Client: The target is a nodulation protein from the Rhizobium/Agrobacterium group: MASGESGSTYSSALEAAEAYFPDQARLVQRLFDANEAFHSMCEDLAAAAQALAHVEQLPDGVKELRRLEYAGLVDALLKEMREAMSQSKVVMLRQPPVAGPKSP

My starting nanobody, numbered sequentially rather than by an antibody scheme, is: ELQLVESGGGLVQAGGSLTVSCAASGRISGSRYMGWSRQAPGKERELVAGIYSDGGTLYADTVKGRFTISRDNAKNTLYLQMNSLKPEDTAMYYCAALRPSDLFGILRYWGQGTQVTVSG

In silico complex, binder last:
């Protein structure tokens, strides 16, 4: 069984996010570790991508409906994640790094 | 666990309007998608309308221009405003929420439905 390249879902939320943003993997990993909202988006993206990858296994009567729902969910999450990544660059420039022992 | 309860269904004349509501037991801001589907007797359940976390909406062609979906995160409630109702809109209307599972995929939550009957 090959390592998940042919229709498999991602093995972690971070892997899913990095696959969609390969040129920004370092920023993605930093936000994943430091920002609870972004971490949640990555988990949601992984779950949505998994649901979409398995939609063909559903009964014909709901397959297209579920495909539309899941594809839209992925698109909506990607838009939110791009916005968060863009805003984090602005916030990072305006605030000094680390004020305490751990992120709020 | 998120629980959804639909309300507001009833009998309405063709051409009339009705709002159905879906009250959630927890915060709906954590749901990345909420939507309405309906099932008429002898038919498969079909999409009516959906709203995504980015504010985007999806409507079935049969209801476009007549129905409006909205959500009120403060009241934890999803709404469907239905205008220009037709007898073919008669169905049980179901609210659903999609929340990603922490472990494996998407959890779908749904209510027991509210009946809308359009006479005329």

Where does it sit?

Consultant: On a helical surface mixing nonpolar and charged residues. Binder Tyr52 lies over target Gly72, Leu73 and Ala76, while binder Arg32 forms salt bridges with target Asp44 and Glu80. CDR3 reaches target Ala47, Ala51 and Tyr70. All structures and binding outcomes here come from computation, not experiment.

Client: What do Y52Q, S53W and P100I do in the first round?

Consultant: The modelled interface deteriorates, so the start remains the reference, our best design so far. The changes replace Tyr52's ring, Ser53's hydrogen bond to target Glu80 and Pro100's contact with target Asp44. The variant has no reliable pose, leaving the cause open.

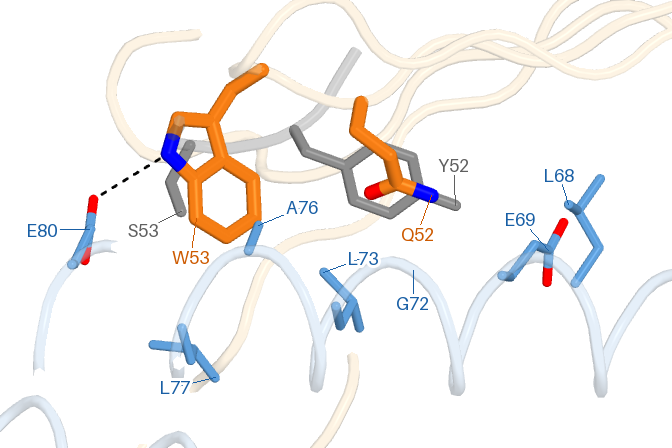
Y52Q and S53W near target Leu73, Ala76 and Glu80, with old side chains gray, new ones orange and target residues blue. Each close-up shows one of several predicted models, with close polar atoms joined by dashes; a bond that most other predictions lack is treated as absent in the text.

Client: And S53K, D54N and R108S?

Consultant: The modelled interface holds level, and the reference stays. Binder positions 54 and 108 lose salt bridges to target Lys79 and Glu69, respectively, and Lys53 only grazes target Glu80. Ser108 hydrogen-bonds to target Arg66, where two positive charges previously met, which may compensate.

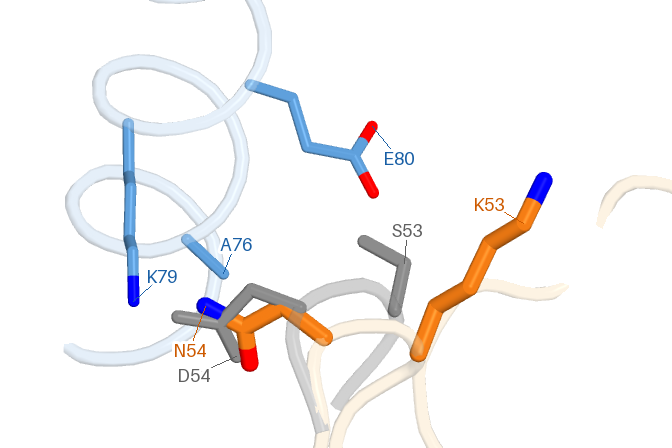
D54N and S53K beside target Ala76, Lys79 and Glu80.

Client: What about R32A, D54E and L98Y?

Consultant: The modelled interface deteriorates sharply, with no dependable pose. Alanine cannot reproduce Arg32's salt bridges from CDR1, a plausible cause, but the larger side chains introduced near target Lys79 and Tyr70 could also matter.

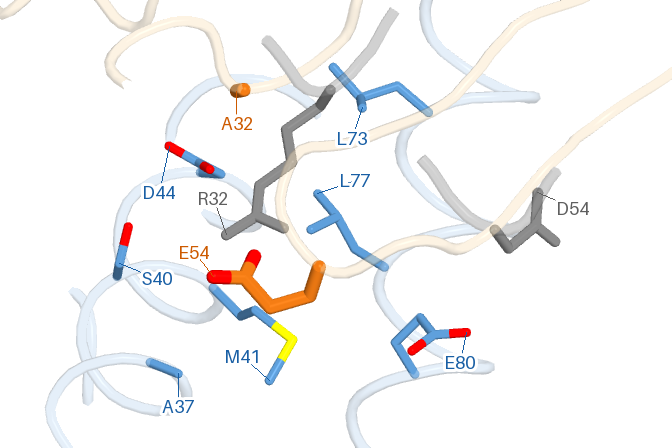
R32A and D54E with target Ser40, Asp44 and Glu80.

Client: How about D54N with G56D, both in CDR2?

Consultant: The modelled interface improves greatly, making this the reference. The salt bridge to target Lys79 passes from binder position 54 to Asp56, where glycine had no lasting contact. Neutral Asn54 rests against target Glu80, and framework Leu47 gains target Leu68. Moving the negative charge probably serves the lysine while easing repulsion from the glutamate, though neither change is tested alone.

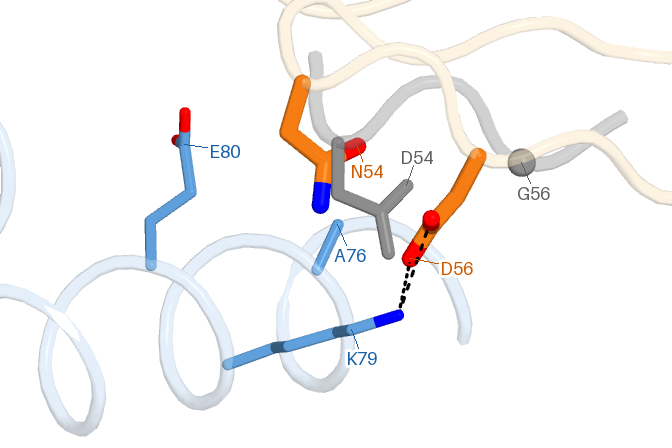
D54N and G56D beside target Ala76, Lys79 and Glu80.

Client: On that background, F104G and I106V?

Consultant: The modelled interface is about the same, so neither is kept. In CDR3, Val106 exchanges target Ala47 and Ala48 for Ala51, Tyr70 and Leu73, apparently an even trade. Binder position 104 only brushes the target with either residue.

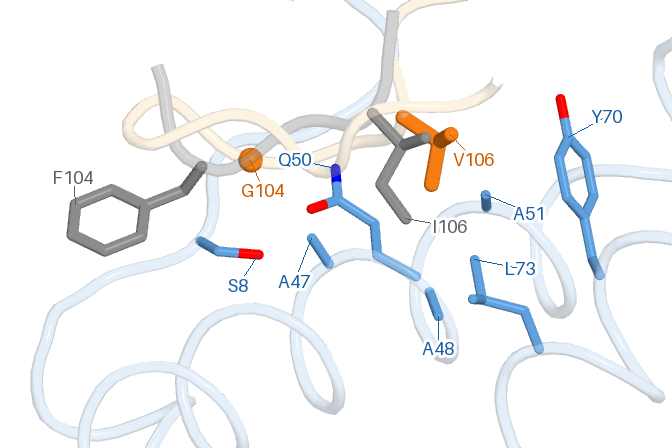
I106V and F104G near target Ala47, Ala51, Tyr70 and Leu73.

Client: What comes of D56T and P100G?

Consultant: A large deterioration of the modelled interface. Thr56 loses the salt bridge to target Lys79, and Gly100 scarcely reaches target Asp44, which proline rested against. Both losses may count, and glycine may also loosen CDR3.

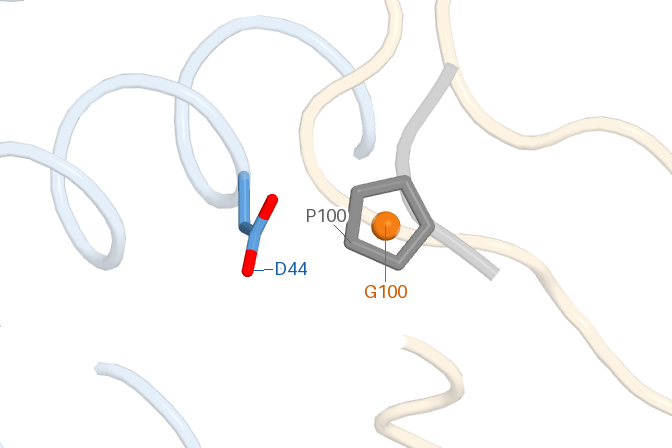
P100G beside target Asp44.

Client: And a round with Y52R and I106L?

Consultant: The modelled interface deteriorates badly. In the reference, Tyr52 covers its patch and hydrogen-bonds to the backbone of target Glu69, while Ile106 touches target Ala47 and Ala48. Charged arginine may suit that largely nonpolar patch poorly, but no trustworthy pose shows the new contacts.

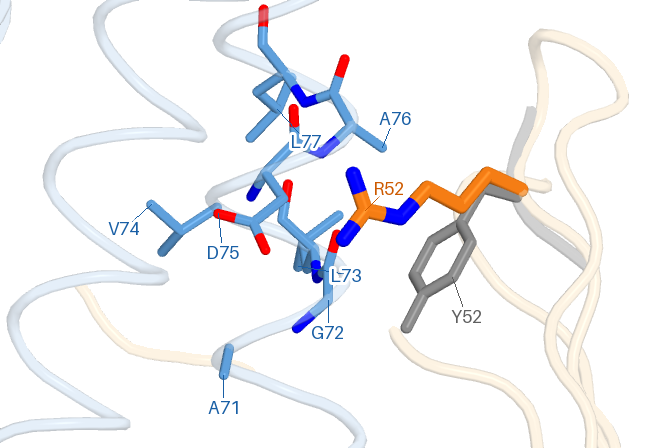
Y52R near target Gly72, Leu73 and Ala76, with the variant laid onto the reference pose.

Client: Y52S, S53K and P100H?

Consultant: Here the modelled interface deteriorates steeply, and the binder's placement is uncertain. Serine is probably too small to cover what Tyr52 covers, although lysine near target Glu80 or histidine near target Asp44 may contribute.

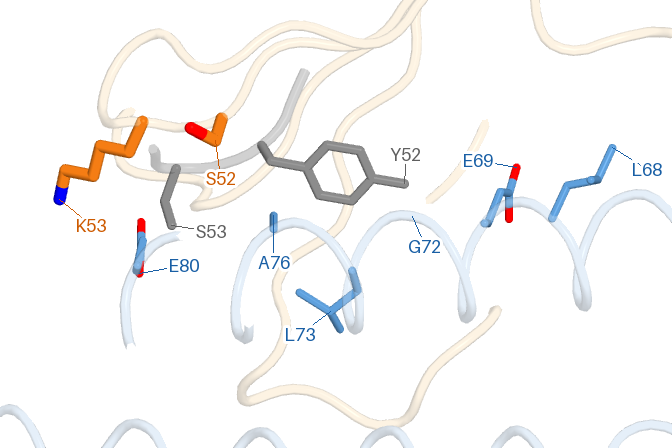
Y52S and S53K with target Gly72, Leu73, Ala76 and Glu80.

Client: What about Y52F, F104G and R108S?

Consultant: The modelled interface is essentially unchanged, and the reference stands. Phe52 loses the hydrogen bond but still covers target Gly72, Leu73 and Ala76, suggesting that the ring matters more than the hydroxyl. Ser108 again trades the salt bridge with target Glu69 for a hydrogen bond to target Arg66, which binder Trp110 now touches too. Gly104 makes no stable contact.

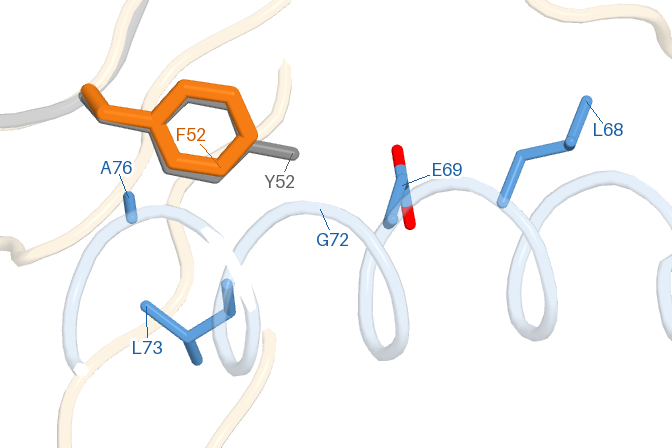
Y52F with target Glu69, Gly72, Leu73 and Ala76.

Client: How do R32Y, Y52D and L98M fare?

Consultant: The modelled interface deteriorates severely, without a credible pose. The binder gives up both the arginine between target Asp44 and Glu80 and the ring over target Gly72. Either loss could explain it, so little can be said about Met98.

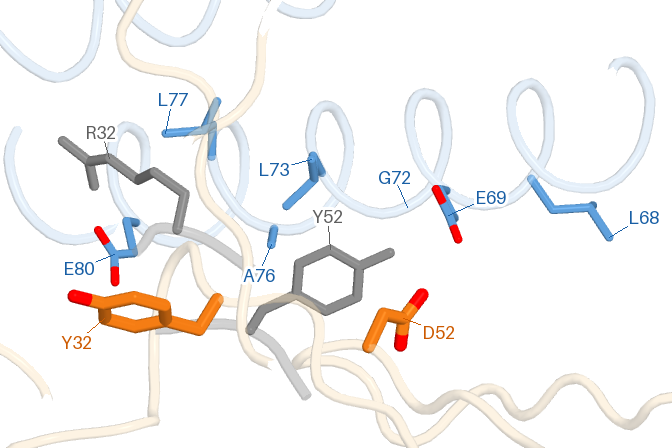
R32Y and Y52D near target Gly72, Leu73, Leu77 and Glu80.

Client: And Y33F with N54F?

Consultant: The modelled interface deteriorates. Phe33 still lies against target Glu69, and Phe54 adds target Met41, Ala76 and Leu77 to the Glu80 contact, but binder Tyr52 loses its backbone hydrogen bond. A greasy ring may be a poor neighbour for that charged Glu80, despite the wider packing; the contacts don't settle it.

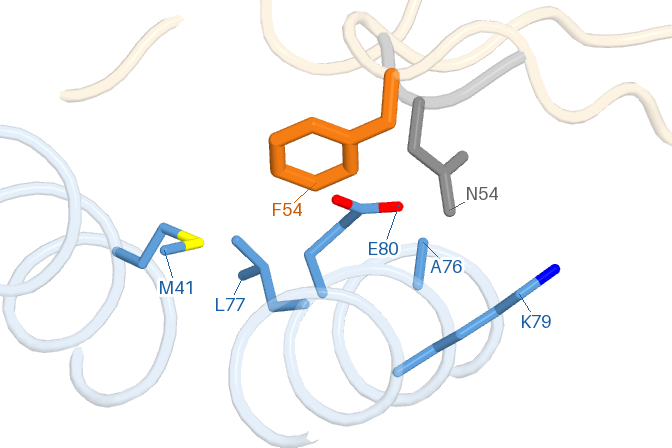
N54F among target Met41, Ala76, Leu77 and Glu80.

Client: What happens with P100I and L107V in CDR3?

Consultant: The modelled interface improves, and both join the reference. Ile100 meets target Asp44 as proline did, and position 107 stays without steady contact. Elsewhere, binder Tyr33 gains a hydrogen bond to target Glu69, Asn54 reaches target Ala76 and Leu58 reaches target Leu68, while Ile106 leaves target Ala48. The benefit may be indirect, through how the loops settle. It also suggests P100I is not the main trouble in the first round.

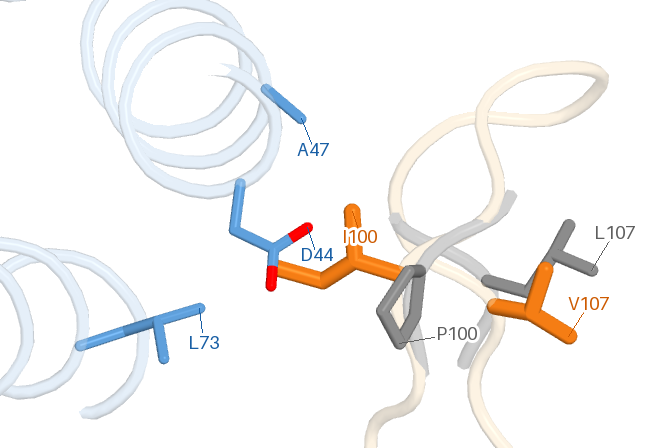
P100I and L107V with target Asp44, Ala47 and Leu73.

Client: Then T57L, L98M and I106V?

Consultant: The modelled interface improves again, and all three carry forward. Leu98 touched only target Tyr70, whereas flexible Met98 also reaches target Glu69 and Leu73. Val106 shifts from target Tyr70 to Ala47, Ala51 and Leu73. Position 57 has no steady contact either way, and binder Arg32 and Leu58 lose target Leu77 and Leu68, respectively. Better nonpolar packing around target Leu73 is a reasonable explanation, but no single change earns the credit.

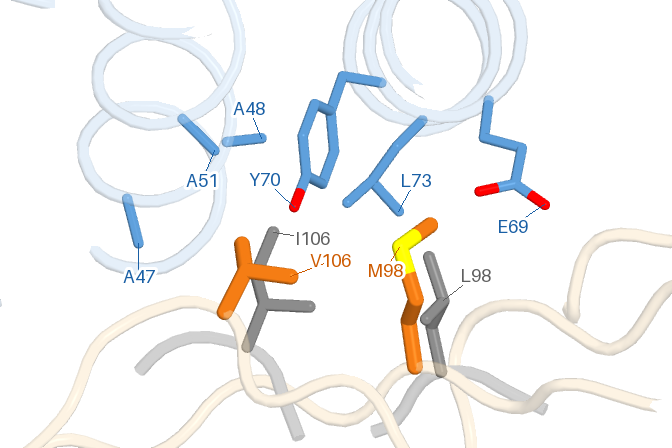
I106V and L98M with target Ala47, Ala51, Glu69, Tyr70 and Leu73.

Client: D102S, F104G and G105E?

Consultant: They leave the modelled interface about level and are not adopted. Ser102 removes a negative charge near target Glu43, and binder Ile100 gains target Ala47, which Gly104 and Glu105 merely skim. This stretch of CDR3 seems peripheral.

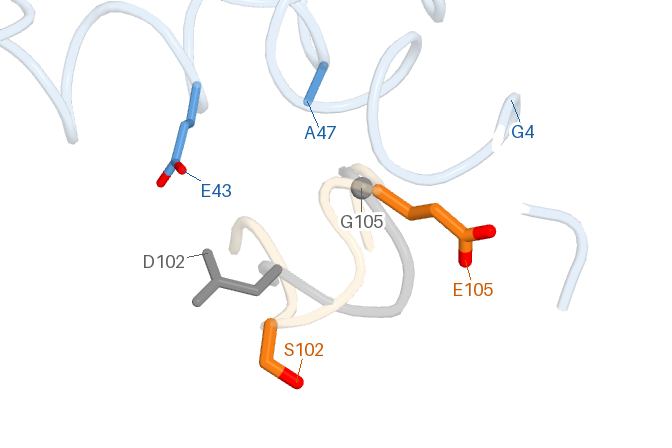
D102S and G105E near target Glu43 and Ala47.

Client: What about Y33D, Y52A and D56I?

Consultant: The modelled interface deteriorates heavily, and no pose is convincing. Each change is suspect: Asp33 puts an acid where tyrosine hydrogen-bonded to target Glu69, Ala52 lacks the ring, and Ile56 cannot form a salt bridge with target Lys79.

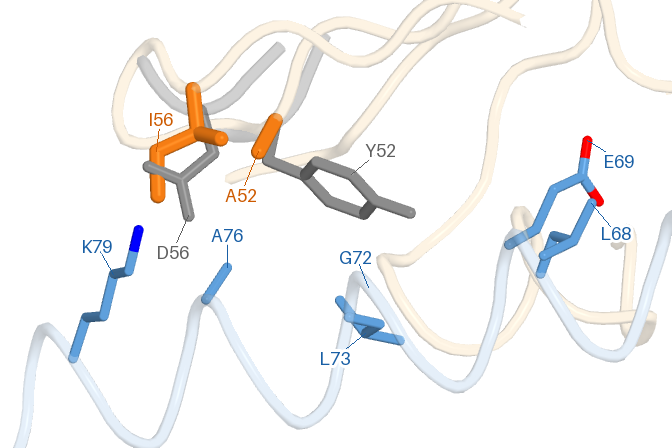
Y52A and D56I near target Gly72, Leu73 and Lys79, with the variant laid onto the reference pose.

Client: And Y52I with F104L?

Consultant: The modelled interface deteriorates greatly, and the binder sits differently. Ile52 keeps only target Ala76 of tyrosine's partners. Leu104, at a previously idle position, now meets target Ala47, Ala48, Tyr70 and Leu73. A branched side chain may be no substitute for a flat ring, though either change could drive the shift.

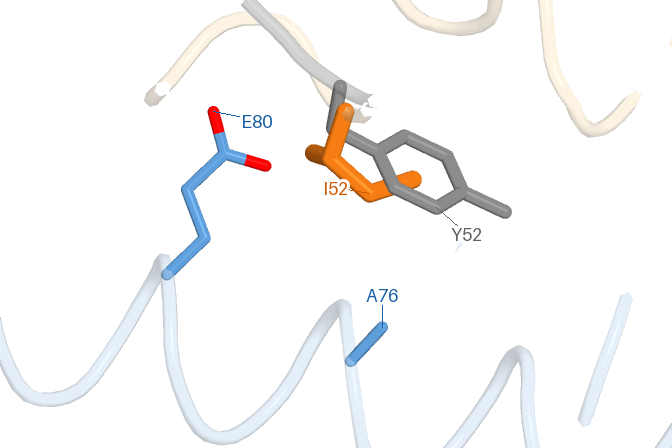
Y52I near target Ala76 and Glu80, with the old binder laid onto the new pose.

Client: How does a round of Y33R, M98W and D102H go?

Consultant: The modelled interface deteriorates strongly, with no reliable placement. Tryptophan may be too bulky where Met98 fits against target Glu69, Tyr70 and Leu73, and arginine may not reproduce Tyr33's fit despite its complementary charge. The effect of His102 near target Glu43 cannot be separated out.

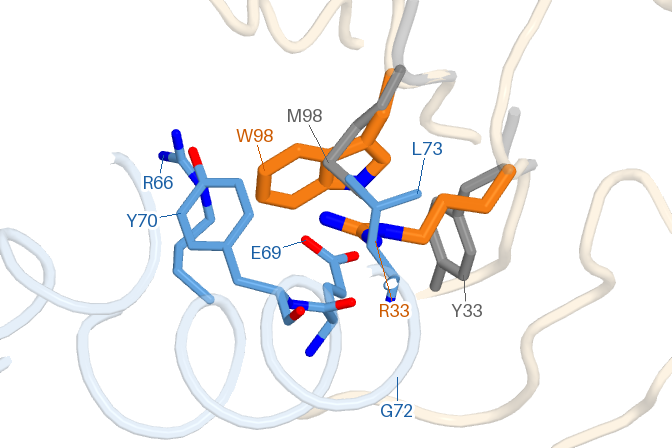
M98W and Y33R near target Glu69, Tyr70 and Leu73, with the variant laid onto the reference pose.

Client: What about N54Y and L58V?

Consultant: With these, the modelled interface deteriorates. Tyr54 keeps target Glu80 but loses Ala76, and Val58 loses leucine's faint contact with target Leu68. Both rounds with a ring at binder position 54 fare worse, hinting that a small polar residue fits better, though each includes another change.

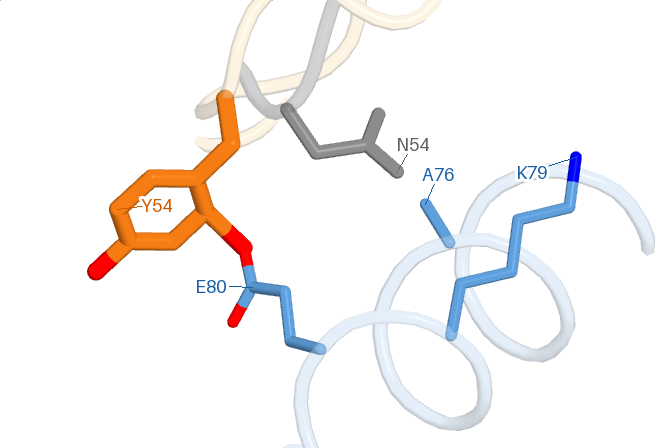
N54Y beside target Ala76, Lys79 and Glu80.

Client: Which design comes out best overall?

Consultant: The one carrying D54N, G56D, T57L, L98M, P100I, I106V and L107V: ELQLVESGGGLVQAGGSLTVSCAASGRISGSRYMGWSRQAPGKERELVAGIYSNGDLLYADTVKGRFTISRDNAKNTLYLQMNSLKPEDTAMYYCAAMRISDLFGVVRYWGQGTQVTVSG

Its modelled interface is greatly improved over the start and is predicted with confidence.

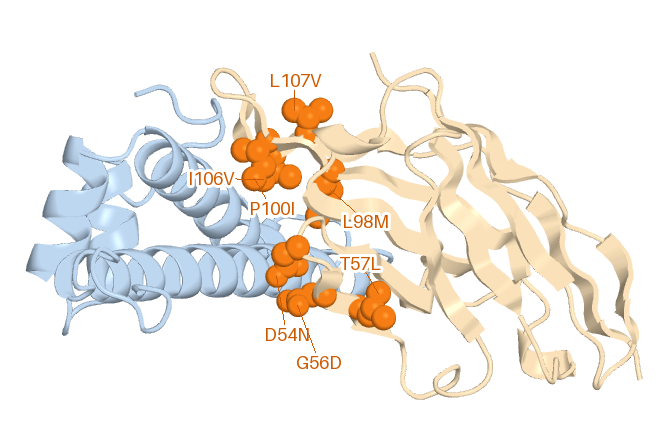
The whole final complex, with the target pale blue, the binder pale orange and side chains that differ from the start as orange spheres.

Client: So what does this target want from a binder?

Consultant: The predictions favor an aromatic ring at binder position 52, tyrosine or phenylalanine, over target Gly72, Leu73 and Ala76. Around it they favor matched charges: binder Arg32 between target Asp44 and Glu80, Asp56 at target Lys79, and small, neutral Asn54 beside target Glu80. Binder Tyr33 supplies a hydrogen bond to target Glu69.

In CDR3 they favor moderately sized nonpolar side chains: Met98 and Val106 around target Leu73, and Ile100 against target Asp44. The binder's framework adds contacts with target Gly61, Leu65 and Leu68, while its positions 102, 105 and 108 appear more tolerant.

Bearing in mind that the changes come in groups, the predictions argue against losing the ring at binder position 52, removing the charges at 32 or 56, or placing bulky aromatics at 54 or 98.